# Fitting an antibody to a redox-active disulfide protein

One threonine stands out on this target, a redox-active disulfide protein from Geobacteraceae. It lies in a loop, where the starting antibody Fv surrounds it with residues from two heavy-chain loops. All structures and outcomes here are model predictions, and none has been tested experimentally.

Target: MKIEVLGTGCVDCITLYENTKKALAESGKQGEVLKVVEISSMLKYGITSLPALVIDGQLTCSGKLLSVAEIKGMI

Starting antibody: VH: QVQLQQSGPELVRPGVSVKISCKGSGYIFRYHGMHWVKQSHAESLEWIGVILTFIGYTNYNQKFKDKATMTVDISSSTAYLELARLTSEDSAIYYCARPGTTSRGLLYWGQGTLVTVSS VL: DIVMTQTPKFLLVSAGDKVTITCKASQSISNILTWYQQKPGQSPKLLIYYASNRHAGVPDRFTGSGYGTDFTFTISTVQAEDLAVYFCQQSDSFPYTFGGGTKVEIK

Structure prediction before any mutation:
């Protein structure tokens, strides 16, 4: 699976990225976690709330800082 | 409870400008972009654009690029839509709206601001 | 711009009838389609997101389906309080675009 964490490098965006890496590792599932900071990528997805989580090309959450447990429930 | 409270109705003459406000409460204002939507008739909704409050970036529907200006004041949790050089075609209800957290759909809407342009 | 073609424009139905509304997108929007209900004098209300997911509190009689370009919204047994204009909207890409609306009246 491919998980993209969208943000502009703020503390909340960095936290979501680290929580996502931890959730994937704890799930035992195979995949990669990418940090996306470019405005052009956010516009490509039509995303207007940050931080955001995109799983296999689909926006699953935006404008909310997810916990490790919440992310594990989504993957 | 997320609420979007808009400024009251405007009755204006052609050629002037109007500035509509939208105050957000019950959520972290900077996390969510503010969208603006025009309703000319019961069957006509048009997306004007979005302002990304967290970075100040604006994306306008090209149709409204020379008509509309979106700004925000983070400290008061208020978004603004300014409409310039008004004509009768600008008479409409204008909504602010914010997406939900699970999709890109516009979940929370202001009550609307009626703008009437009359000579 | 992605054009959303919504049909029909108008329905006059009896309580208990099934209502079916369709939207066609001019290009694929995958499942990134929202259905709104707007009752007279009110702001639009989100009913269905991602083509088929009911928002919390939306009655089961409202359903949506579709993927790509062809989308369907259904009210299985229409009720008097369902008198409204219904809109589809794509948010796959900017600018967001709406369908032309379907006015549903109950006779």
């Amino acid at each position: 699976m491919k998980i993209e964490v969208l943000g502009t490098g703020c503390v909340d965006c960095i936290t979501l990225y680290e929580n996502t890496k931890k959730a994937l590792a704890e799930s035992g599932k195979q995949g990669e976690v990418l940090k996306v900071v470019e405005i052009s990528s956010m516009l490509k997805y039509g995303i207007t709330s940050l931080p955001a989580l995109v799983i296999d090309g689909q926006l699953t959450c935006s404008g909310k800082l997810l916990s490790v447990a919440e992310i594990k429930g989504m993957i | 409870q997320v609420q979007l409270q808009q400024s009251g109705p405007e009755l204006v003459r052609p050629g002037v400008s109007v500035k509509i406000s939208c105050k957000g409460s019950g959520y972290i204002f900077r996390y969510h972009g503010m969208h603006w939507v025009k309703q000319s008739h019961a069957e006509s909704l048009e997306w004007i654009g979005v302002i990304l409050t967290f970075i100040g970036y604006t994306n306008y529907n090209q149709k409204f690029k020379d008509k509309a200006t979106m700004t925000v004041d983070i400290s008061s949790s208020t978004a603004y839509l300014e409409l310039a050089r008004l004509t009768s075609e600008d008479s409409a209800i204008y909504y602010c709206a914010r997406p939900g957290t699970t999709s890109r759909g516009l979940l929370y809407w202001g009550q609307g601001t009626l703008v009437t342009v009359s000579s | 711009d992605i054009v959303m073609t919504q049909t029909p424009k108008f329905l006059l139905v009896s309580a208990g009838d099934k209502v079916t509304i369709t939207c066609k997108a001019s290009q694929s929007i995958s499942n990134i389609l929202t259905w709104y209900q707007q009752k007279p004098g009110q702001s639009p209300k989100l009913l269905i997101y991602y083509a088929s997911n009911r928002h919390a509190g939306v009655p089961d009689r409202f359903t949506g389906s579709g993927y790509g370009t062809d989308f369907t919204f259904t009210i299985s047994t229409v009720q008097a309080e369902d008198l409204a204009v219904y809109f589809c909207q794509q948010s796959d890409s900017f600018p967001y675009t709406f369908g032309g609306g379907t006015k549903v009246e109950i006779k």

Antibody residues carry H: for the heavy chain or L: for the light chain and are numbered sequentially along each. Target residues have no prefix.

The threonine is Thr48, held by H:Gly33, H:His35, H:Val50 and H:Leu52. Around it lie the acidic Asp12, a hydrophobic helical patch at Ile39 and Leu43, and a strand running from Gln58 to Ser62. Each step modifies the current lead, the best design so far, and is compared with it.

## 1. H:Y31I and L:Y96N

With H:Y31I and L:Y96N together, the modelled interface deteriorates sharply, so the starting design remains the lead. In CDR-H1, H:Tyr31 hydrogen-bonds to Asp12, rests against Gly63 and pairs its backbone with that of Leu50. In CDR-L3, L:Tyr96 hydrogen-bonds to the Gly46 backbone. The variant has no reliably predicted binding geometry, so its contacts cannot be read, and neither change can be blamed individually.

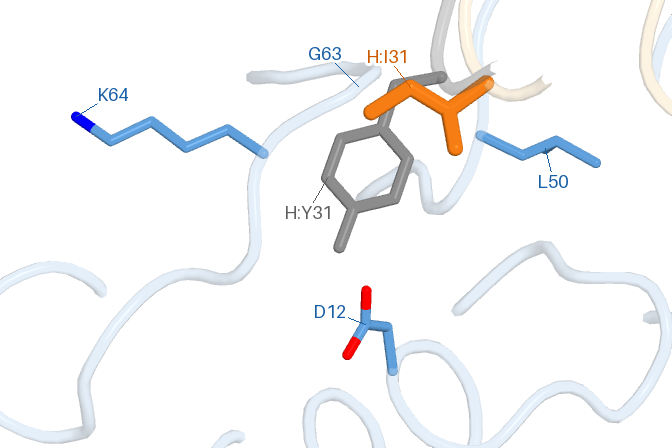
H:Y31I near Asp12, Leu50 and Gly63, with the old side chain gray, the new one orange and target residues blue. Each close-up shows one of several predicted models, with close polar atoms joined by dashes; some don't hold up in repeat predictions, and the text doesn't count them.

## 2. H:Y31R

H:Y31R improves predicted binding and becomes the current lead. Arginine keeps the backbone bond to Leu50 and the contact with Gly63, while the hydrogen bond to Asp12 becomes a salt bridge. H:Arg30 already pairs with that aspartate, and additional positive charge beside the carboxylate probably explains the gain.

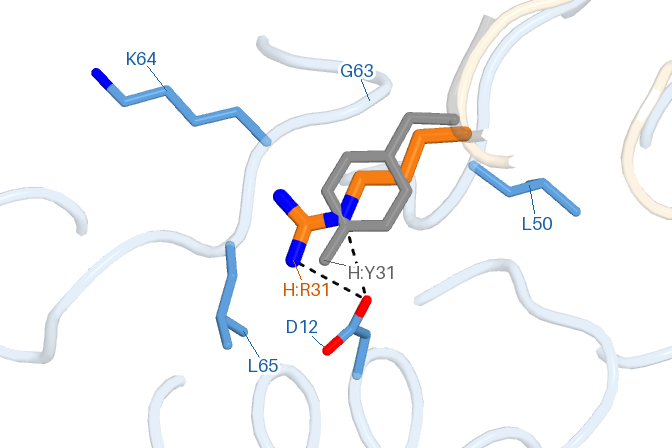
H:Y31R with Asp12, Leu50 and Gly63.

## 3. H:L52F

Predicted binding is about the same after H:L52F, and the change is not kept. In CDR-H2, leucine touches only Thr48, whereas phenylalanine also reaches Ile39 and Leu43. The ring suits these hydrophobic neighbors, but wider contact does not guarantee a better interface.

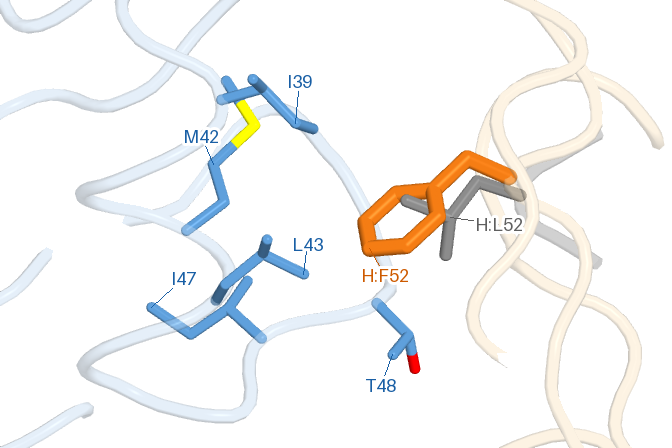
H:L52F with Ile39, Leu43 and Thr48.

## 4. H:R31M

The H:R31M variant is expected to be a weaker binder, so arginine stays. Methionine preserves the Leu50 backbone bond and lies against Asp12 and Gly63, but cannot form the salt bridge. Elsewhere, H:Thr101 loses contact with Lys64. A long, flexible side chain appears to be insufficient without the charge.

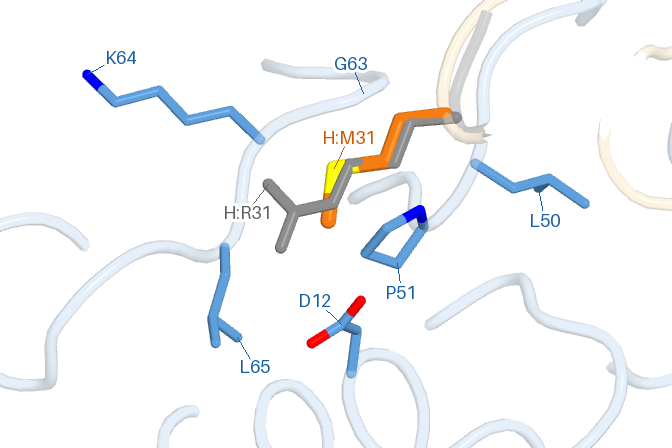
H:R31M with Asp12, Leu50, Gly63 and Lys64.

## 5. L:F94D

L:F94D makes the antibody less likely to bind, by the model, and is dropped. This CDR-L3 phenylalanine covers Leu43, Gly46 and Thr48, while aspartate makes no lasting contact with the target. A short, charged side chain is probably a poor partner for the nonpolar surface of Leu43.

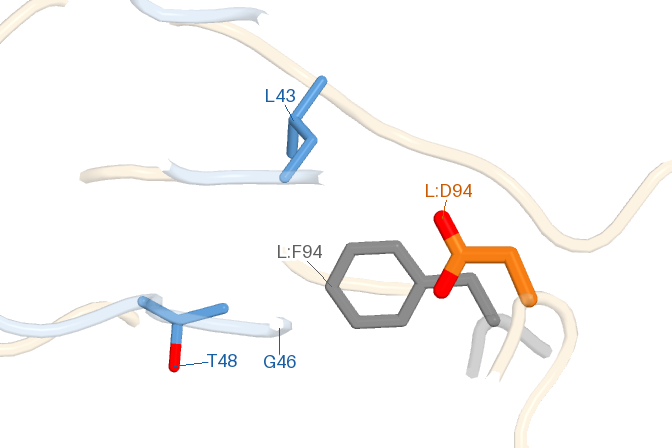
L:F94D with Leu43, Gly46 and Thr48.

## 6. H:R31N

With H:R31N, predicted binding is reduced, and the lead retains arginine. Asparagine keeps the Leu50 backbone bond and the Gly63 contact, and adds a hydrogen bond to the Gly63 backbone. However, it no longer engages Asp12. Tyrosine, methionine and asparagine all fall short of arginine, which points to the salt bridge as its advantage.

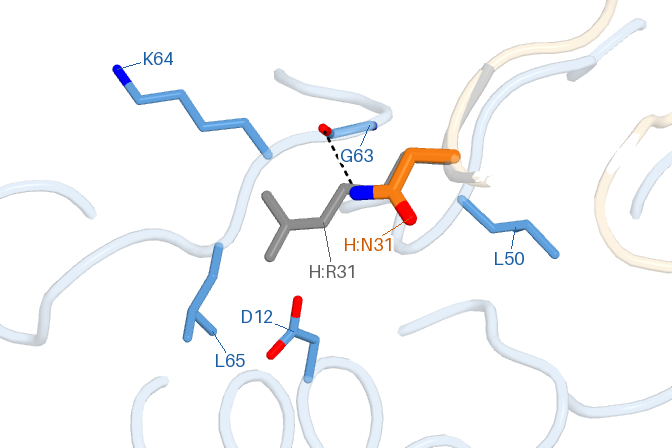
H:R31N with Asp12, Leu50 and Gly63.

## 7. H:Y57W

H:Y57W leaves the modelled interface about as good as before and is not adopted. Tyrosine at this CDR-H2 position leans on Leu43; tryptophan meets Ile39 instead, and H:Phe54 gains contact with Thr8. Exchanging one hydrophobic partner for another seems to be an even trade.

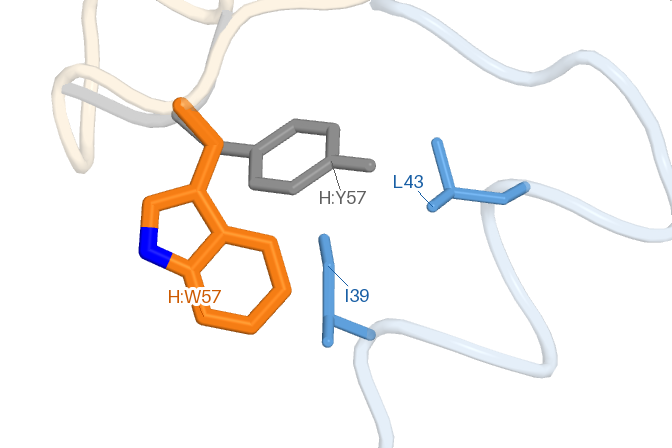
H:Y57W with Ile39 and Leu43.

## 8. H:Y57F

After H:Y57F, predicted binding is essentially unchanged, so tyrosine remains. Phenylalanine touches Leu43 just as tyrosine does, suggesting that the hydroxyl contributes little here.

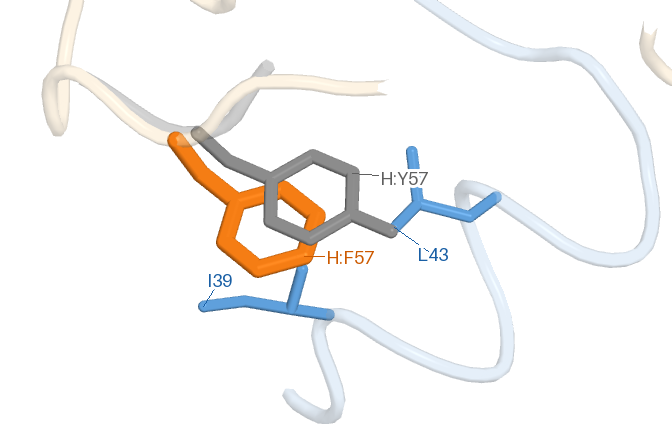
H:Y57F with Ile39 and Leu43.

## 9. H:R104Q

H:R104Q greatly improves the modelled interface and joins H:Y31R in the current lead. In CDR-H3, arginine and glutamine each hydrogen-bond to the Tyr45 backbone and sit against Gly46 and Leu59, so the contacts do not explain the gain. One possibility is that arginine pays to bury its charge without an acidic partner, whereas neutral glutamine makes the same bond at less cost.

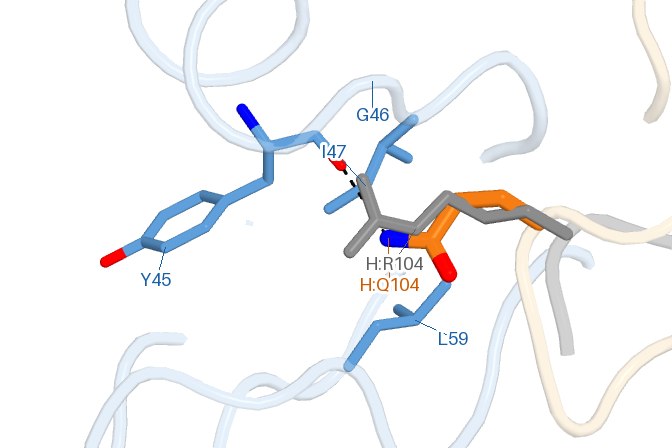
H:R104Q with Tyr45, Gly46 and Leu59.

## 10. H:L52F and L:F94L

Combining H:L52F with L:F94L gives a design expected to be a stronger binder, and both changes are carried forward. H:Phe52 keeps the Thr48 contact and adds Leu43. L:Leu94 stays on Leu43 but gives up Gly46 and Thr48. Elsewhere, H:Ile55 gains Thr8 and H:Thr101 loses Lys64.

One side chain grows as the other shrinks, so they may share this surface more comfortably. H:L52F alone makes little difference in the earlier background of step 3, and L:F94L has not been tried alone, so the credit belongs to the pair.

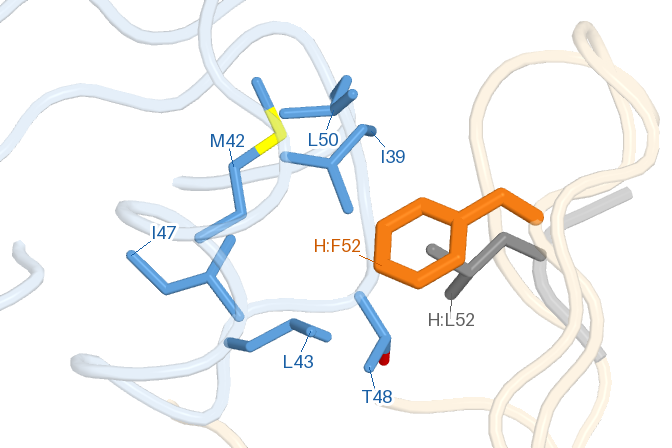
H:L52F with Ile39, Leu43 and Thr48.

## 11. L:Y50F

With L:Y50F, the antibody is about as likely to bind, by the model, and the lead stands. The CDR-L2 tyrosine hydrogen-bonds to the Leu59 backbone. Phenylalanine lacks the hydroxyl and rests against Leu59 instead, which may offset the lost bond.

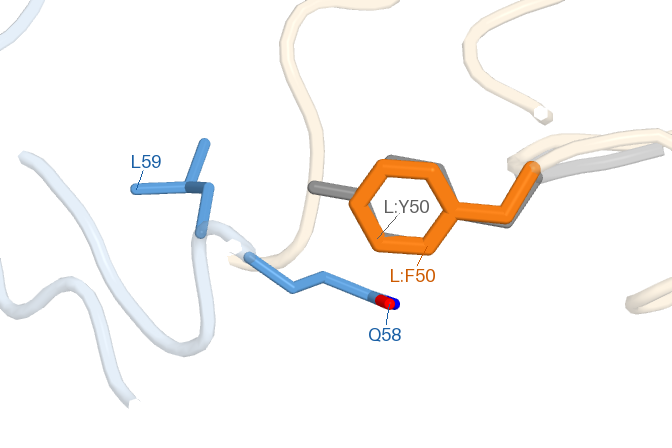
L:Y50F with Gln58 and Leu59.

## 12. L:D92T

L:D92T has no clear effect on predicted binding and is set aside. The CDR-L3 aspartate only grazes Lys44, Tyr45 and Gly46, while threonine forms a backbone-to-backbone hydrogen bond with Gly46. This new bond at the margin of the site apparently adds little.

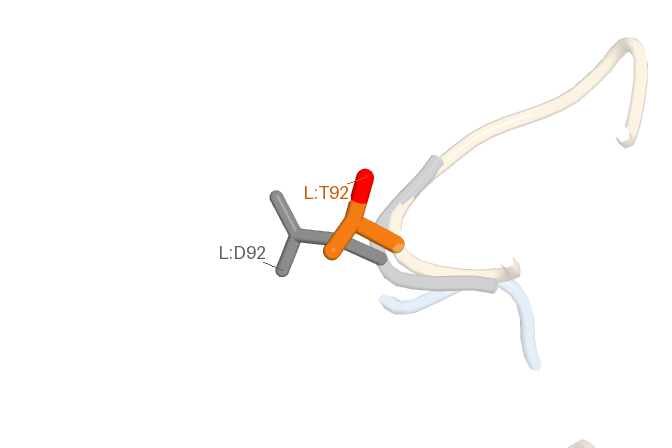
L:D92T, with no target residue near enough to be drawn.

## 13. H:Y57F and H:G100S

The modelled interface holds steady with H:Y57F and H:G100S, and neither is kept. In the current lead H:Tyr57 touches Ile39 and Leu43, as does its replacement. In CDR-H3, glycine and serine alike merely brush Ser62. The similar contacts fit the similar outcome.

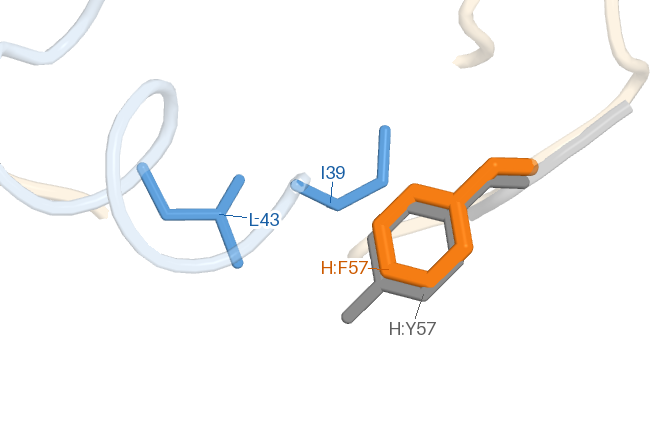
H:Y57F with Ile39 and Leu43.

## 14. H:H32Y

H:H32Y reduces predicted binding, so histidine stays in CDR-H1. Either ring lies against Ser49 and Gly63 and hydrogen-bonds to the Gly63 backbone, but only histidine also bonds to Ser49. With tyrosine, H:Phe54 loses Cys10 and H:Ile55 loses Thr8. The larger ring may both sacrifice a well-placed polar interaction and shift the neighboring loop.

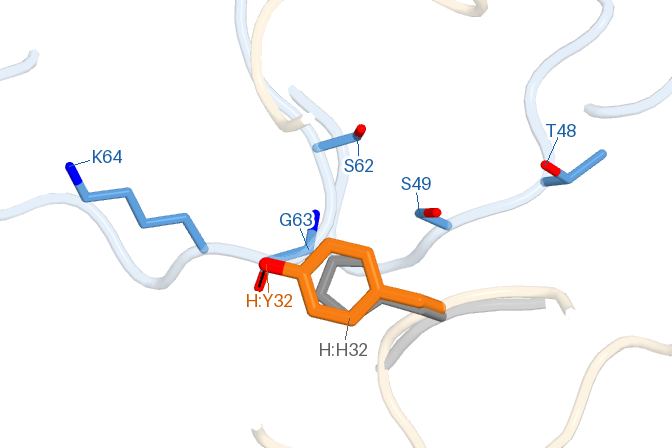
H:H32Y with Thr48, Ser49 and Gly63.

## 15. L:Y50R

Predicted binding stays roughly level with L:Y50R, which is not taken up. Arginine gives up the hydrogen bond to the Leu59 backbone and lies against Gln58. Together with step 11, this suggests that the bond is dispensable.

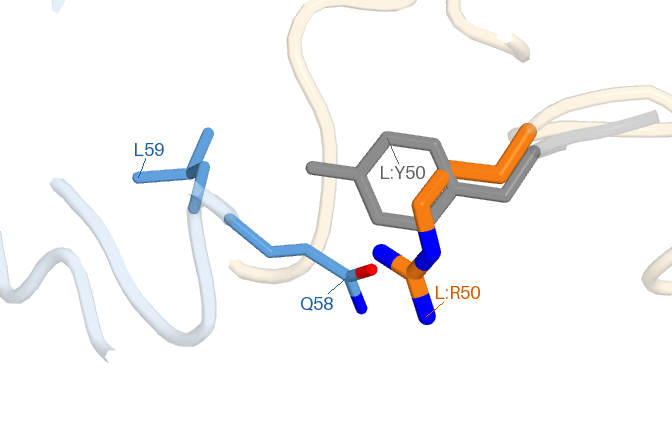
L:Y50R with Gln58 and Leu59.

## 16. H:T101S

The H:T101S variant is expected to bind about as well as the current lead, which keeps threonine. Both residues pair their CDR-H3 backbone with that of Ser62. Serine adds a side-chain hydrogen bond to the Ser62 backbone without evident benefit, so the main chain probably does most of the work.

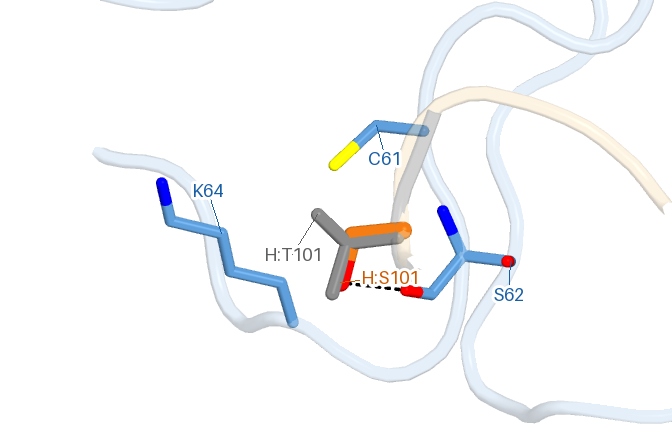
H:T101S with Cys61, Ser62 and Lys64.

## 17. H:S103R

Under H:S103R, the modelled interface deteriorates severely, and the change is discarded. This CDR-H3 serine only skims Leu59 and Ser62, and arginine finds no stable partner. The losses appear elsewhere: H:Tyr57 leaves Leu43, H:Gln104 leaves Gly46, and L:Tyr50 loses its bond to the Leu59 backbone. A bulky, charged residue here may disturb how the whole antibody sits, even though the original contributes little contact.

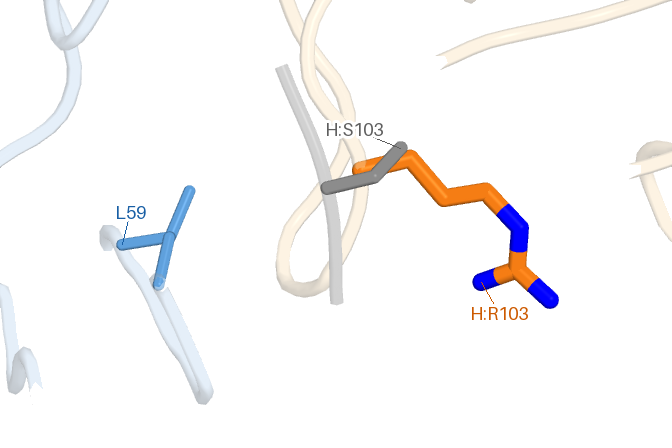
H:S103R with Leu59.

## What this target asks of a binder

The best design is the lead from step 10, carrying H:Y31R, H:L52F, H:R104Q and L:F94L. Its interface is modelled with confidence, and its predicted binding is much improved over the start.

Final antibody: VH: QVQLQQSGPELVRPGVSVKISCKGSGYIFRRHGMHWVKQSHAESLEWIGVIFTFIGYTNYNQKFKDKATMTVDISSSTAYLELARLTSEDSAIYYCARPGTTSQGLLYWGQGTLVTVSS VL: DIVMTQTPKFLLVSAGDKVTITCKASQSISNILTWYQQKPGQSPKLLIYYASNRHAGVPDRFTGSGYGTDFTFTISTVQAEDLAVYFCQQSDSLPYTFGGGTKVEIK

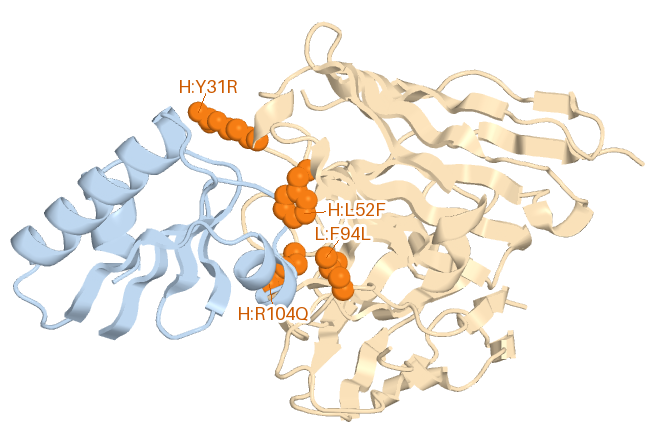
The final complex, with the target pale blue, the antibody pale orange and side chains that differ from the start as orange spheres.

The predictions favor matching each part of the site with its own chemistry. Asp12 calls for positive charge, supplied by H:Arg30 and H:Arg31. Ser49 and Gly63 suit the compact, polar ring of H:His32. Near the Tyr45 backbone and Leu59, neutral H:Gln104 is strongly preferred to arginine.

Leu43 and Thr48 favor hydrophobic cover, best provided here by the pairing of H:Phe52 and L:Leu94, with any of the aromatic residues tried at H:57 lying on the helix alongside. The lead also retains H:Gly33 and H:His35 at Thr48, the H:Thr101 backbone at Ser62, and L:Tyr96 at Gly46, although the individual importance of these contacts is not established.

The predictions argue against removing the charge at H:31, placing tyrosine at H:32 or aspartate at L:94, and especially against arginine in place of the small serine at H:103 or the combination of H:Y31I and L:Y96N. Positions L:50, L:92 and H:101 tolerate the replacements tried, but added contacts there bring no clear predicted gain.